# Substitutions in a minibinder against spermidine N(1)-acetyltransferase

## The starting design

The starting design was a 63-residue helical minibinder modelled against a bacterial spermidine N(1)-acetyltransferase.

Target sequence: MINLRPLNQDDLPIIMAWPPYAGDMEQMDYALRQDGWLAQYMDKPATHLFSAESDGELCAFTLLIETAPGEAELRIAIRGDRTGKGLGGEIMRQTLRTGFVAFKFDRIHLIVRKNNIRGIKLYQRLGFTERGELSKMIQGAMVDFYCMDLHKEDLVR

Starting binder sequence: DKELEKEIEKDVKKAKEFLAKNPDFKEKKLVRILIRKIERLKKAGELERAKEYANTIIEFLKQ

Predicted starting complex, target first:
């Protein structure tokens, strides 16, 4: 059972102690650590942070970062030893519902690495569609992404 | 603004009282999320944003 709740300060040391991501996912570690996403966005008025618990255990966090009126970027990090276990769909669905219903966004967008096939399929099942591509330099390597978005009326239940 | 802050506090109090009287309210979780956001925004001095979320809560309670 996934419970999405506002991220609180007590979550920070727990998340910062999560095991490192393995292999190609190593570039995600910076999001978890001392100058990562949580340190940058905690308590910012235009950013909404959530912790996800699976059966009472903290397993993920999500961000909704306002990028324009009615629009937000979604970021998600699932603890590395909990990926591939079917948790992402419910975490995403609860985050998206909060964004569309409580915060009144009309459009939520994300980027996803092109080699993250499981993530891409998950987002497509939720109703996200590809809008474009971009590349970023991450830890000395160019990483290619799809840009995807979801409009409120297109969310698949 | 002192008046704006008092308006926000009144809206939050109304929401909390409504939730206590209506434990099965369908949007209870979303209202609680918004209350927590409002309290953080008030502490940060972001009263105009806090009032926007308070208005959203009041809208939920009327549905």
């Amino acid at each position: 059972m996934i419970n999405l709740r506002p991220l609180n300060q007590d979550d920070l040391p727990i998340i910062m102690a999560w095991p490192p991501y393995a292999g190609d996912m190593e570039q995600m570690d910076y999001a978890l650590r001392q100058d990562g996403w949580l340190a940058q966005y905690m308590d910012k008025p235009a950013t909404h942070l959530f912790s996800a618990e699976s059966d009472g255990e903290l397993c993920a966090f999500t961000l909704l970062i306002e990028t324009a009126p009615g629009e937000a970027e979604l970021r998600i990090a699932i603890r590395g030893d909990r990926t591939g276990k079917g948790l992402g769909g419910e975490i995403m669905r609860q985050t998206l519902r909060t964004g569309f219903v409580a915060f009144k966004f009309d459009r939520i967008h994300l980027i996803v690495r092109k080699n993250n096939i499981r993530g891409i399929k998950l987002y497509q099942r939720l109703g996200f569609t590809e809008r474009g591509e971009l590349s970023k330099m991450i830890q000395g390597a160019m990483v290619d992404f799809y840009c995807m978005d979801l409009h409120k009326e297109d969310l698949v239940r | 603004d002192k008046e704006l802050e008092k308006e926000i506090e009144k809206d939050v109090k109304k929401a909390k009282e409504f939730l206590a009287k209506n434990p099965d309210f369908k949007e209870k979780k979303l209202v609680r999320i918004l209350i927590r956001k409002i309290e953080r925004l008030k502490k940060a001095g972001e009263l105009e944003r806090a009032k926007e979320y308070a208005n959203t809560i009041i809208e939920f309670l009327k549905q």

Binder helix 2 laid L30, I33 and L34 across a largely nonpolar patch formed by target P6, F50, T98, V101, A102 and F103. Binder helix 3 added Y53 and F60, and hydrogen bonds and salt bridges surrounded the patch.

All structures and binding changes came from a computational model of the interface, not from measurement. Each design was built on and compared with the running best, initially the starting design.

## K29→V and Y53→N

Binder K29 hydrogen-bonded to target N3, Q94 and the L4 backbone, while binder Y53 rested against target F103. When K29→V and Y53→N were introduced, predicted binding became far looser. The binder could not be placed reliably, possibly because valine cannot make lysine's hydrogen bonds and asparagine lacks an aromatic face.

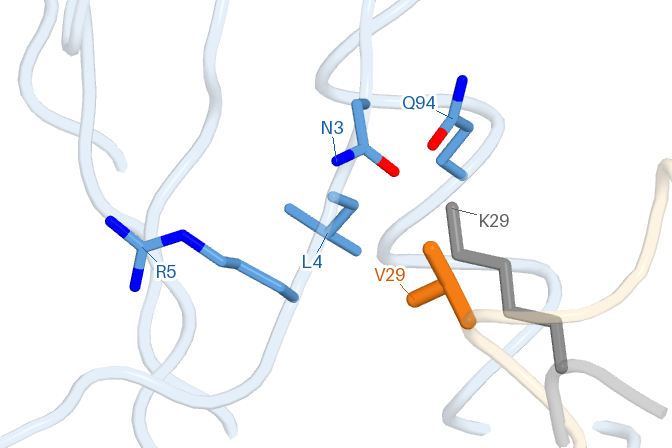
Binder K29→V near target N3, L4, R5 and Q94, with the old side chain gray, the new one orange and target residues blue. The close-ups each come from a single predicted structure, whose polar contacts are dashed; the text follows the consensus of the predictions, so the two can differ.

## K29→V and F60→L

K29→V was next paired with F60→L, which replaced the binder ring lying against target V101 and A102. The pair pushed predicted binding sharply downward and left the pose uncertain. Losing the lysine's hydrogen bonds was again a plausible cause, although K29→V was not tested alone.

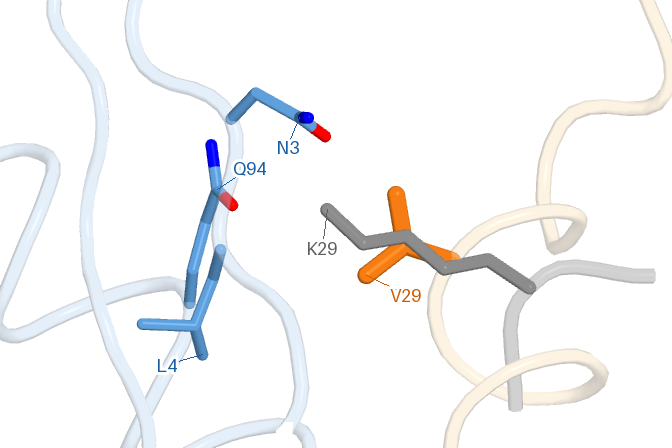
Binder K29→V beside target N3, L4 and Q94.

## R40→H and F60→Y

Binder R40 only grazed target L7, whereas binder F60 met target V101 and A102. With R40→H and F60→Y, predicted affinity was far lower than for the running best. No dependable arrangement emerged. Tyrosine's hydroxyl may have been poorly accommodated beside two nonpolar side chains.

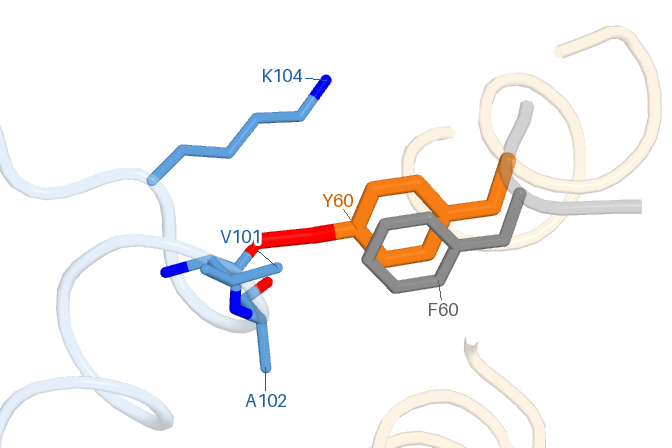
Binder F60→Y with target V101, A102 and K104.

## E27→F and R40→N

Binder loop residue E27 formed a salt bridge with target R97, and binder R40 brushed target L7. Carrying E27→F and R40→N, the binder was predicted to bind far worse than the running best. Its contacts were unresolved, but an uncharged phenylalanine cannot keep the salt bridge, which may have contributed.

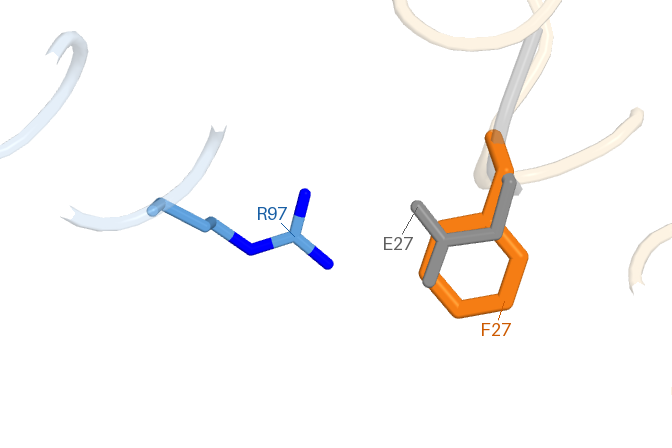
Binder E27→F near target R97, with the variant laid onto the earlier pose.

## I33→F and R40→H

Binder I33 sat among target P6, F50 and T98, while binder R40 lay at the margin by target L7. Introducing I33→F and R40→H gave much looser modelled binding, with no trustworthy placement. A rigid phenyl ring may have been too bulky for the space isoleucine filled.

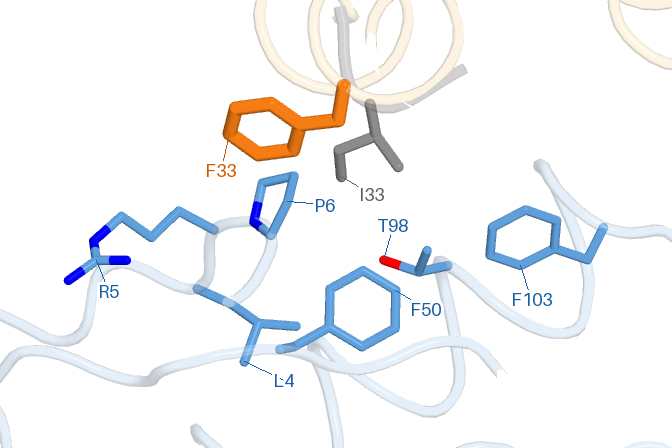
Binder I33→F superimposed on the earlier pose, among target P6, F50, T98 and F103.

## K37→I and E59→D

Binder K37 lay along target H48, hydrogen-bonding to it and to the target T47 backbone. Binder E59 paired with target K104. Together, K37→I and E59→D drove predicted binding steeply downward, and the interface was poorly defined. Both polar links may have suffered, since isoleucine's side chain donates no hydrogen bonds and aspartate has a shorter reach than glutamate.

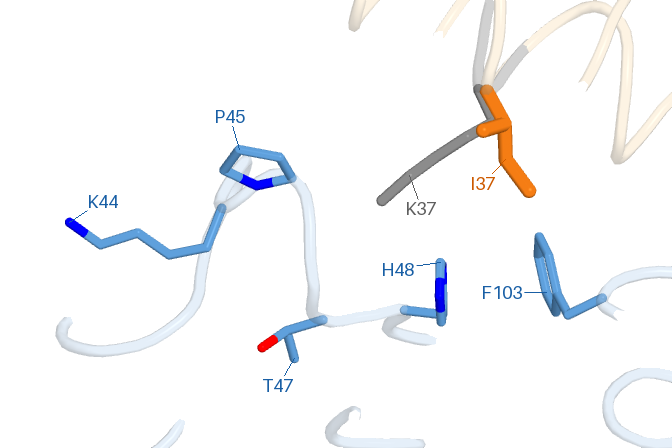
Binder K37→I overlaid on the earlier pose, near target P45, T47, H48 and F103.

## I33→S and R49→K

Binder I33 contacted target P6, F50 and T98, while binder R49 touched target P45 and formed a salt bridge with target E66. For the design with I33→S and R49→K, computed affinity was far lower, and no pose could be trusted. Small, polar serine probably covered the nonpolar patch poorly, though lysine's different geometry could also have mattered.

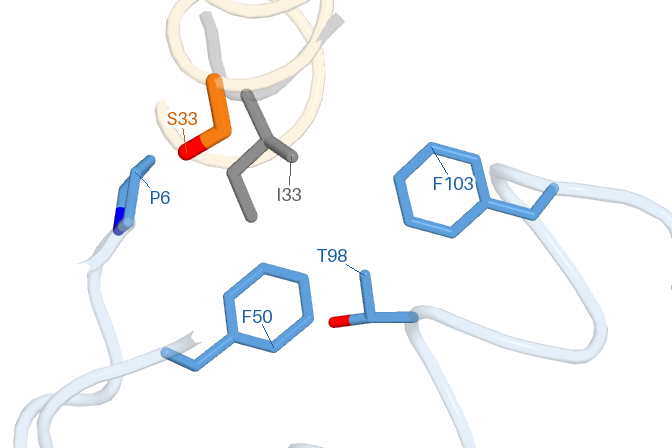
Binder I33→S set onto the earlier pose, with target P6, F50, T98 and F103.

## K37→Y and R40→I

Binder K37 hydrogen-bonded to target H48 and the T47 backbone, and binder R40 skimmed target L7. Carrying K37→Y and R40→I, the binder was expected to bind worse than the running best.

The tyrosine lay against target P6, H48, F50 and F103 and hydrogen-bonded to the target L49 backbone, while the isoleucine made no lasting contact. Binder L41 and E46 lost target P45, and binder F60 lost target A102. The ring's new contacts apparently did not repay those given up.

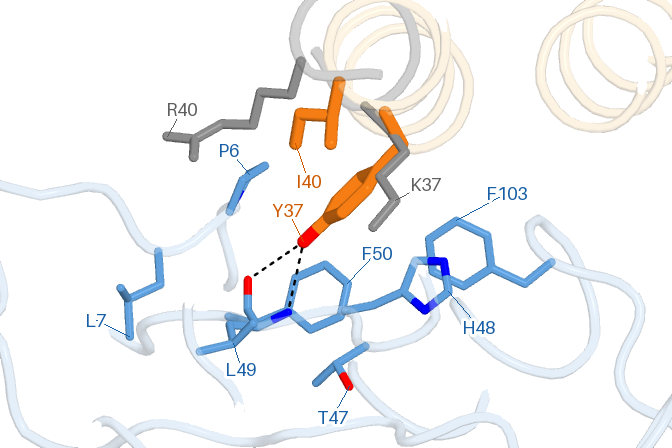
Binder K37→Y and R40→I with target P6, L7, H48, L49, F50 and F103.

## L30→A and L34→F

Binder L30 covered target T98, V101 and A102, and binder L34, one helical turn along, met target A102 and F103. L30→A with L34→F sent predicted binding far downward and left the binder's position in doubt. Shrinking one leucine while enlarging the other may have spoiled their fit against the target helix.

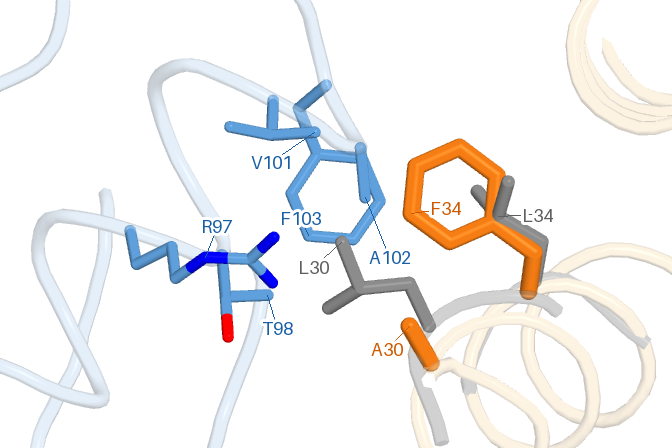
Binder L30→A and L34→F laid onto the earlier pose, facing target T98, V101, A102 and F103.

## K29→I and R49→A

Binder K29 bonded to target N3, Q94 and the L4 backbone, while binder R49 engaged target P45 and E66. Once K29→I and R49→A were introduced, predicted binding was much looser. No reliable complex was obtained, plausibly because two separate polar anchors had been removed at once.

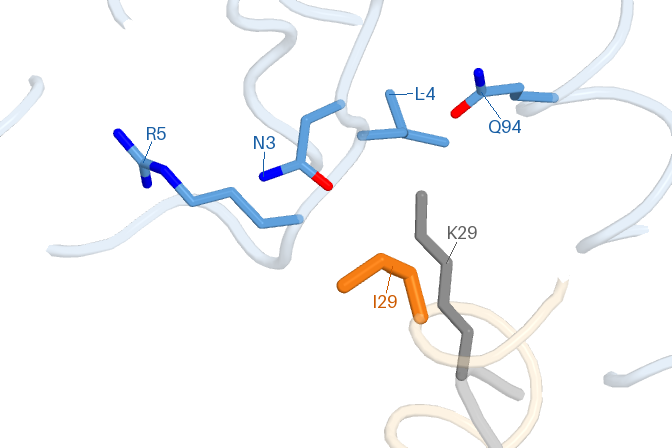
Binder K29→I beside target N3, L4, R5 and Q94.

## L30→K and R49→V

Binder L30 lay on target T98, V101 and A102, and binder R49 reached target P45 and E66. The design with L30→K and R49→V had far lower predicted affinity, and its orientation was uncertain. Placing a charge on the nonpolar patch and removing one from a salt bridge were both likely penalties.

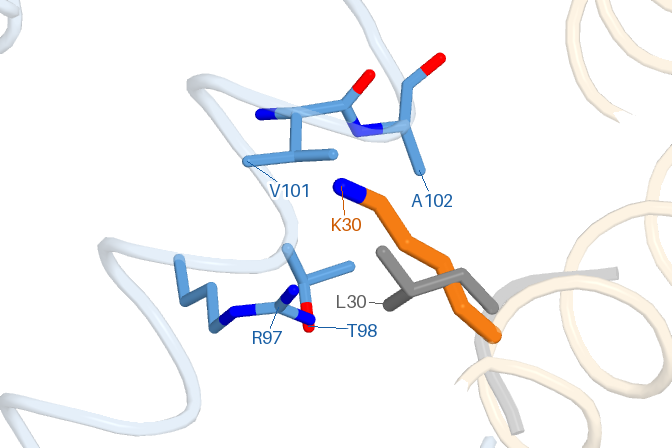
Binder L30→K superimposed on the earlier pose, near target R97, T98, V101 and A102.

## I33→V and Y53→I

Binder I33 nestled against target P6, F50 and T98, and binder Y53 against target F103. Carrying I33→V and Y53→I, the binder was predicted to bind far worse, without a well-defined interface. Both replacements were hydrophobic but smaller, suggesting that size and shape mattered at one or both sites.

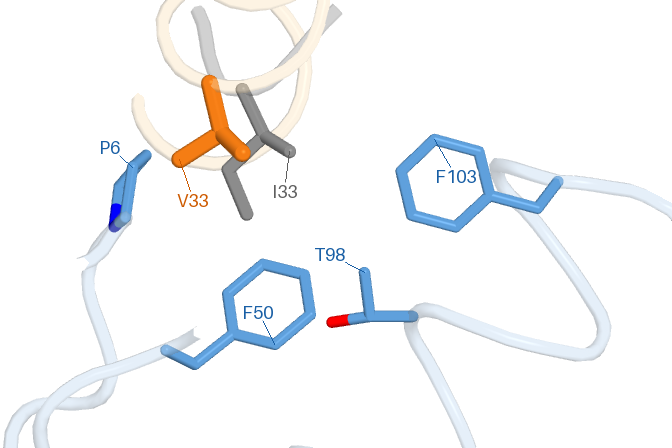
Binder I33→V overlaid on the earlier pose, among target P6, F50, T98 and F103.

## A44→Y and E46→M

Binder A44, late in helix 2, had no persistent target contact, while E46 in the following binder loop touched target P45. Introducing A44→Y and E46→M gave tighter predicted binding, and this design became the running best.

Both new side chains rested on target P45, and the tyrosine hydrogen-bonded to the target D43 backbone. Binder K37 gained contact with target F103, and binder R40 bonded to the target M42 backbone, although binder L41 lost target P45 and binder F60 lost target A102. Aromatic rings and methionine both suit proline's nonpolar ring, so fuller coverage of this target loop probably helped. Neither substitution could be credited alone.

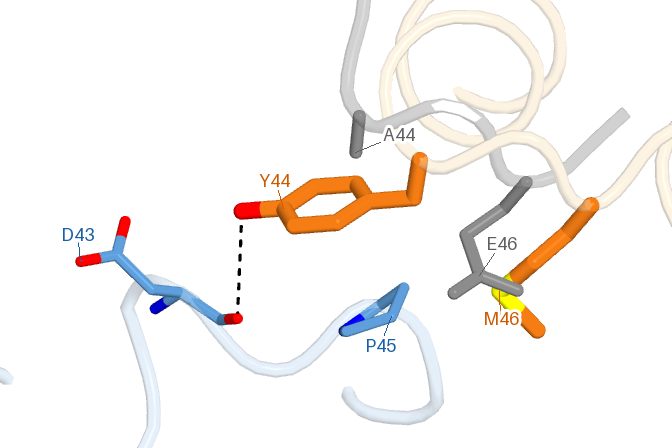
Binder A44→Y and E46→M with target D43 and P45.

## L30→M and I33→M

In the new running best, binder L30 contacted target T98, V101 and A102, and binder I33 contacted target P6, F50, T98 and F103. L30→M and I33→M pushed computed binding strongly downward.

Binder M30 traded target V101 for R97, and binder M33 gave up target T98 and F103 while reaching R5. Binder L41 and F60 regained target P45 and A102, respectively. The flexible methionines seemingly fitted the central patch less snugly than the original residues.

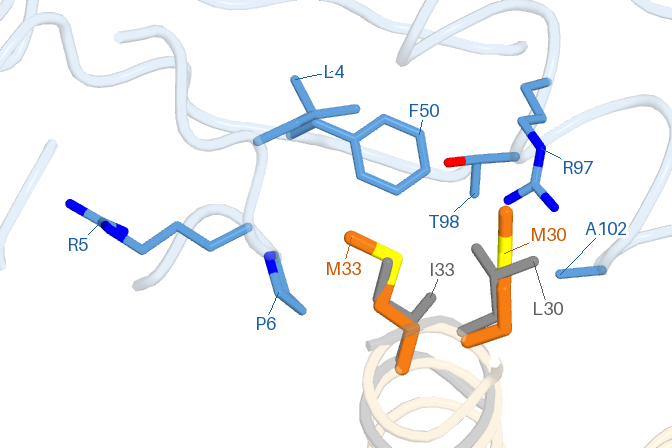
Binder L30→M and I33→M among target R5, P6, F50, R97, T98 and A102.

## E27→Y and Y44→A

Binder E27 paired with target R97, and binder Y44 engaged target P45 and the D43 backbone. With E27→Y and the reversion Y44→A, modelled affinity was far lower. Neither new residue held a stable target contact, although binder F60 recovered target A102. The lost salt bridge, the lost loop contacts or both could have been responsible.

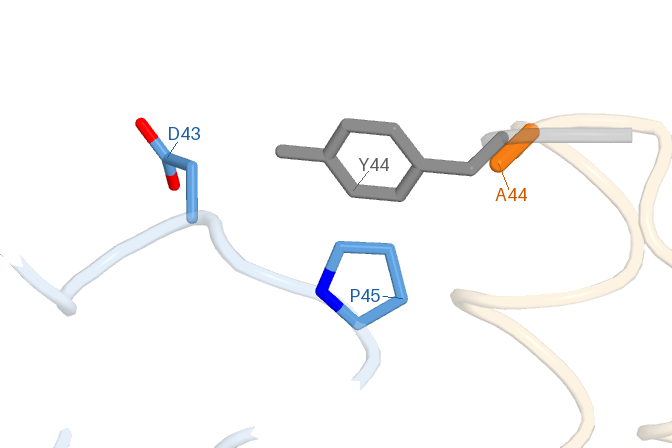
Binder Y44→A beside target D43 and P45.

## L34→I and T56→W

Binder L34 met target A102 and F103, while binder T56, on helix 3, leaned on target K104. Carrying L34→I and T56→W, the binder was expected to bind far worse than the running best. Its placement was unreliable. Isoleucine's branching near the backbone or tryptophan's bulk may have disturbed the fit.

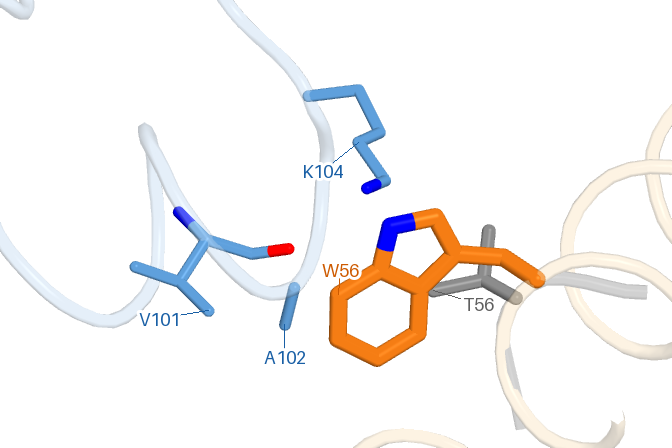
Binder T56→W set onto the earlier pose, near target V101, A102 and K104.

## L30→V and Y53→Q

Binder L30 and Y53 both faced one target helix, the leucine at T98, V101 and A102 and the tyrosine at F103. When L30→V and Y53→Q were introduced, predicted binding became far looser.

The binder adopted a different pose, in which the valine had no consistent partner and the glutamine touched target L134 and hydrogen-bonded to the target S135 backbone. Reduced nonpolar contact may have left too little to hold the original arrangement.

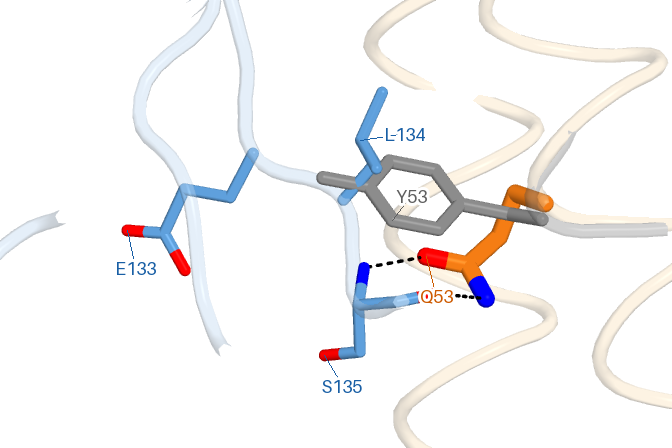
Binder Y53→Q near target E133, L134 and S135, with the old binder laid onto the new pose.

## L34→V and T56→M

Binder L34 sat against target A102 and F103, and binder T56 against target K104. L34→V with T56→M moved predicted binding sharply downward.

Both positions kept their partners. Binder Y44 added packing against target D43 and binder Y53 hydrogen-bonded to target E66, but binder I33 lost target F50. Central packing may have loosened, though these contacts did not explain so large a drop.

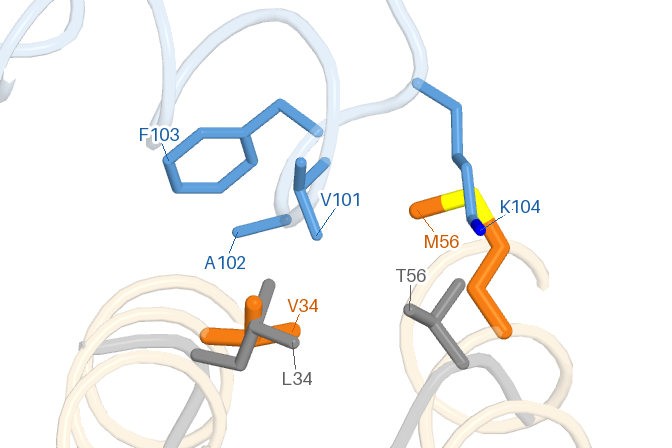
Binder L34→V and T56→M with target V101, A102, F103 and K104.

## R36→H and R40→Q

On binder helix 2, R36 lay against target P6 and R40 hydrogen-bonded to the target M42 backbone. For the design with R36→H and R40→Q, predicted affinity was higher, and it became the running best.

The histidine stayed on target P6, while the glutamine only brushed target M42, K44 and P45. Binder K29 lost its bond to the target L4 backbone. These contacts did not account for the gain. Removing two arginines may have eased repulsion along a strongly basic helix.

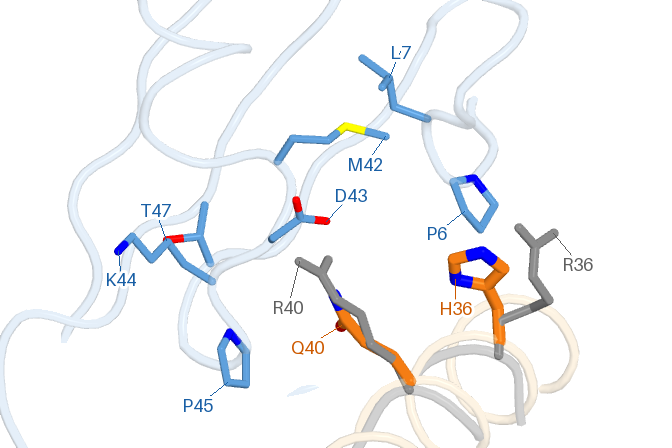
Binder R36→H and R40→Q near target P6, L7, M42, K44 and P45.

## The final design

The best design overall carried R36→H, R40→Q, A44→Y and E46→M. It was predicted to bind far better than the starting design, with a confidently modelled interface.

Final binder sequence: DKELEKEIEKDVKKAKEFLAKNPDFKEKKLVRILIHKIEQLKKYGMLERAKEYANTIIEFLKQ

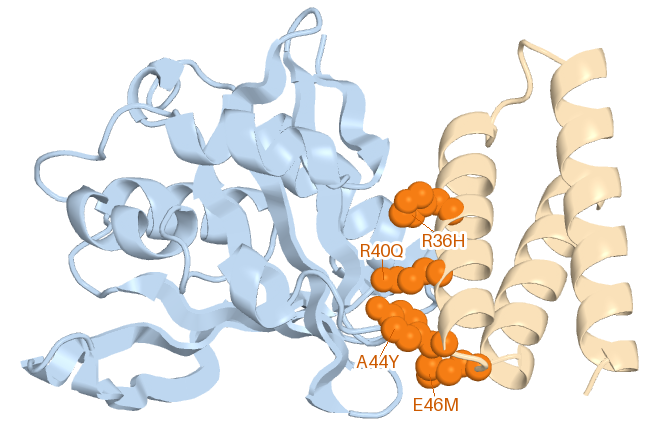
The final complex, with the target pale blue, the binder pale orange and side chains that differ from the start as orange spheres.

## What the predictions favored

Because substitutions came in pairs, preferences at single positions remained inferences. At the center, the predictions favored binder L30, I33 and L34 on the patch formed by target P6, F50, T98, V101, A102 and F103, supported by aromatic binder Y53 and F60. Every design that altered one of these fared far worse, even with conservative replacements.

Around that core, the favored designs kept long, charged side chains: binder E27 for target R97, K29 for target N3 and Q94, K37 for target H48 and the nearby backbone, R49 for target E66, and E59 for target K104. They also kept the small binder T56.

Room for improvement lay at the rim. There the predictions favored binder Y44 with M46, offering nonpolar surface to target P45 and a hydrogen bond to the target D43 backbone, and binder H36 with Q40 in place of two arginines. They argued against reshaping the hydrophobic core, placing polar or charged groups within it, and exchanging its surrounding polar anchors for nonpolar side chains.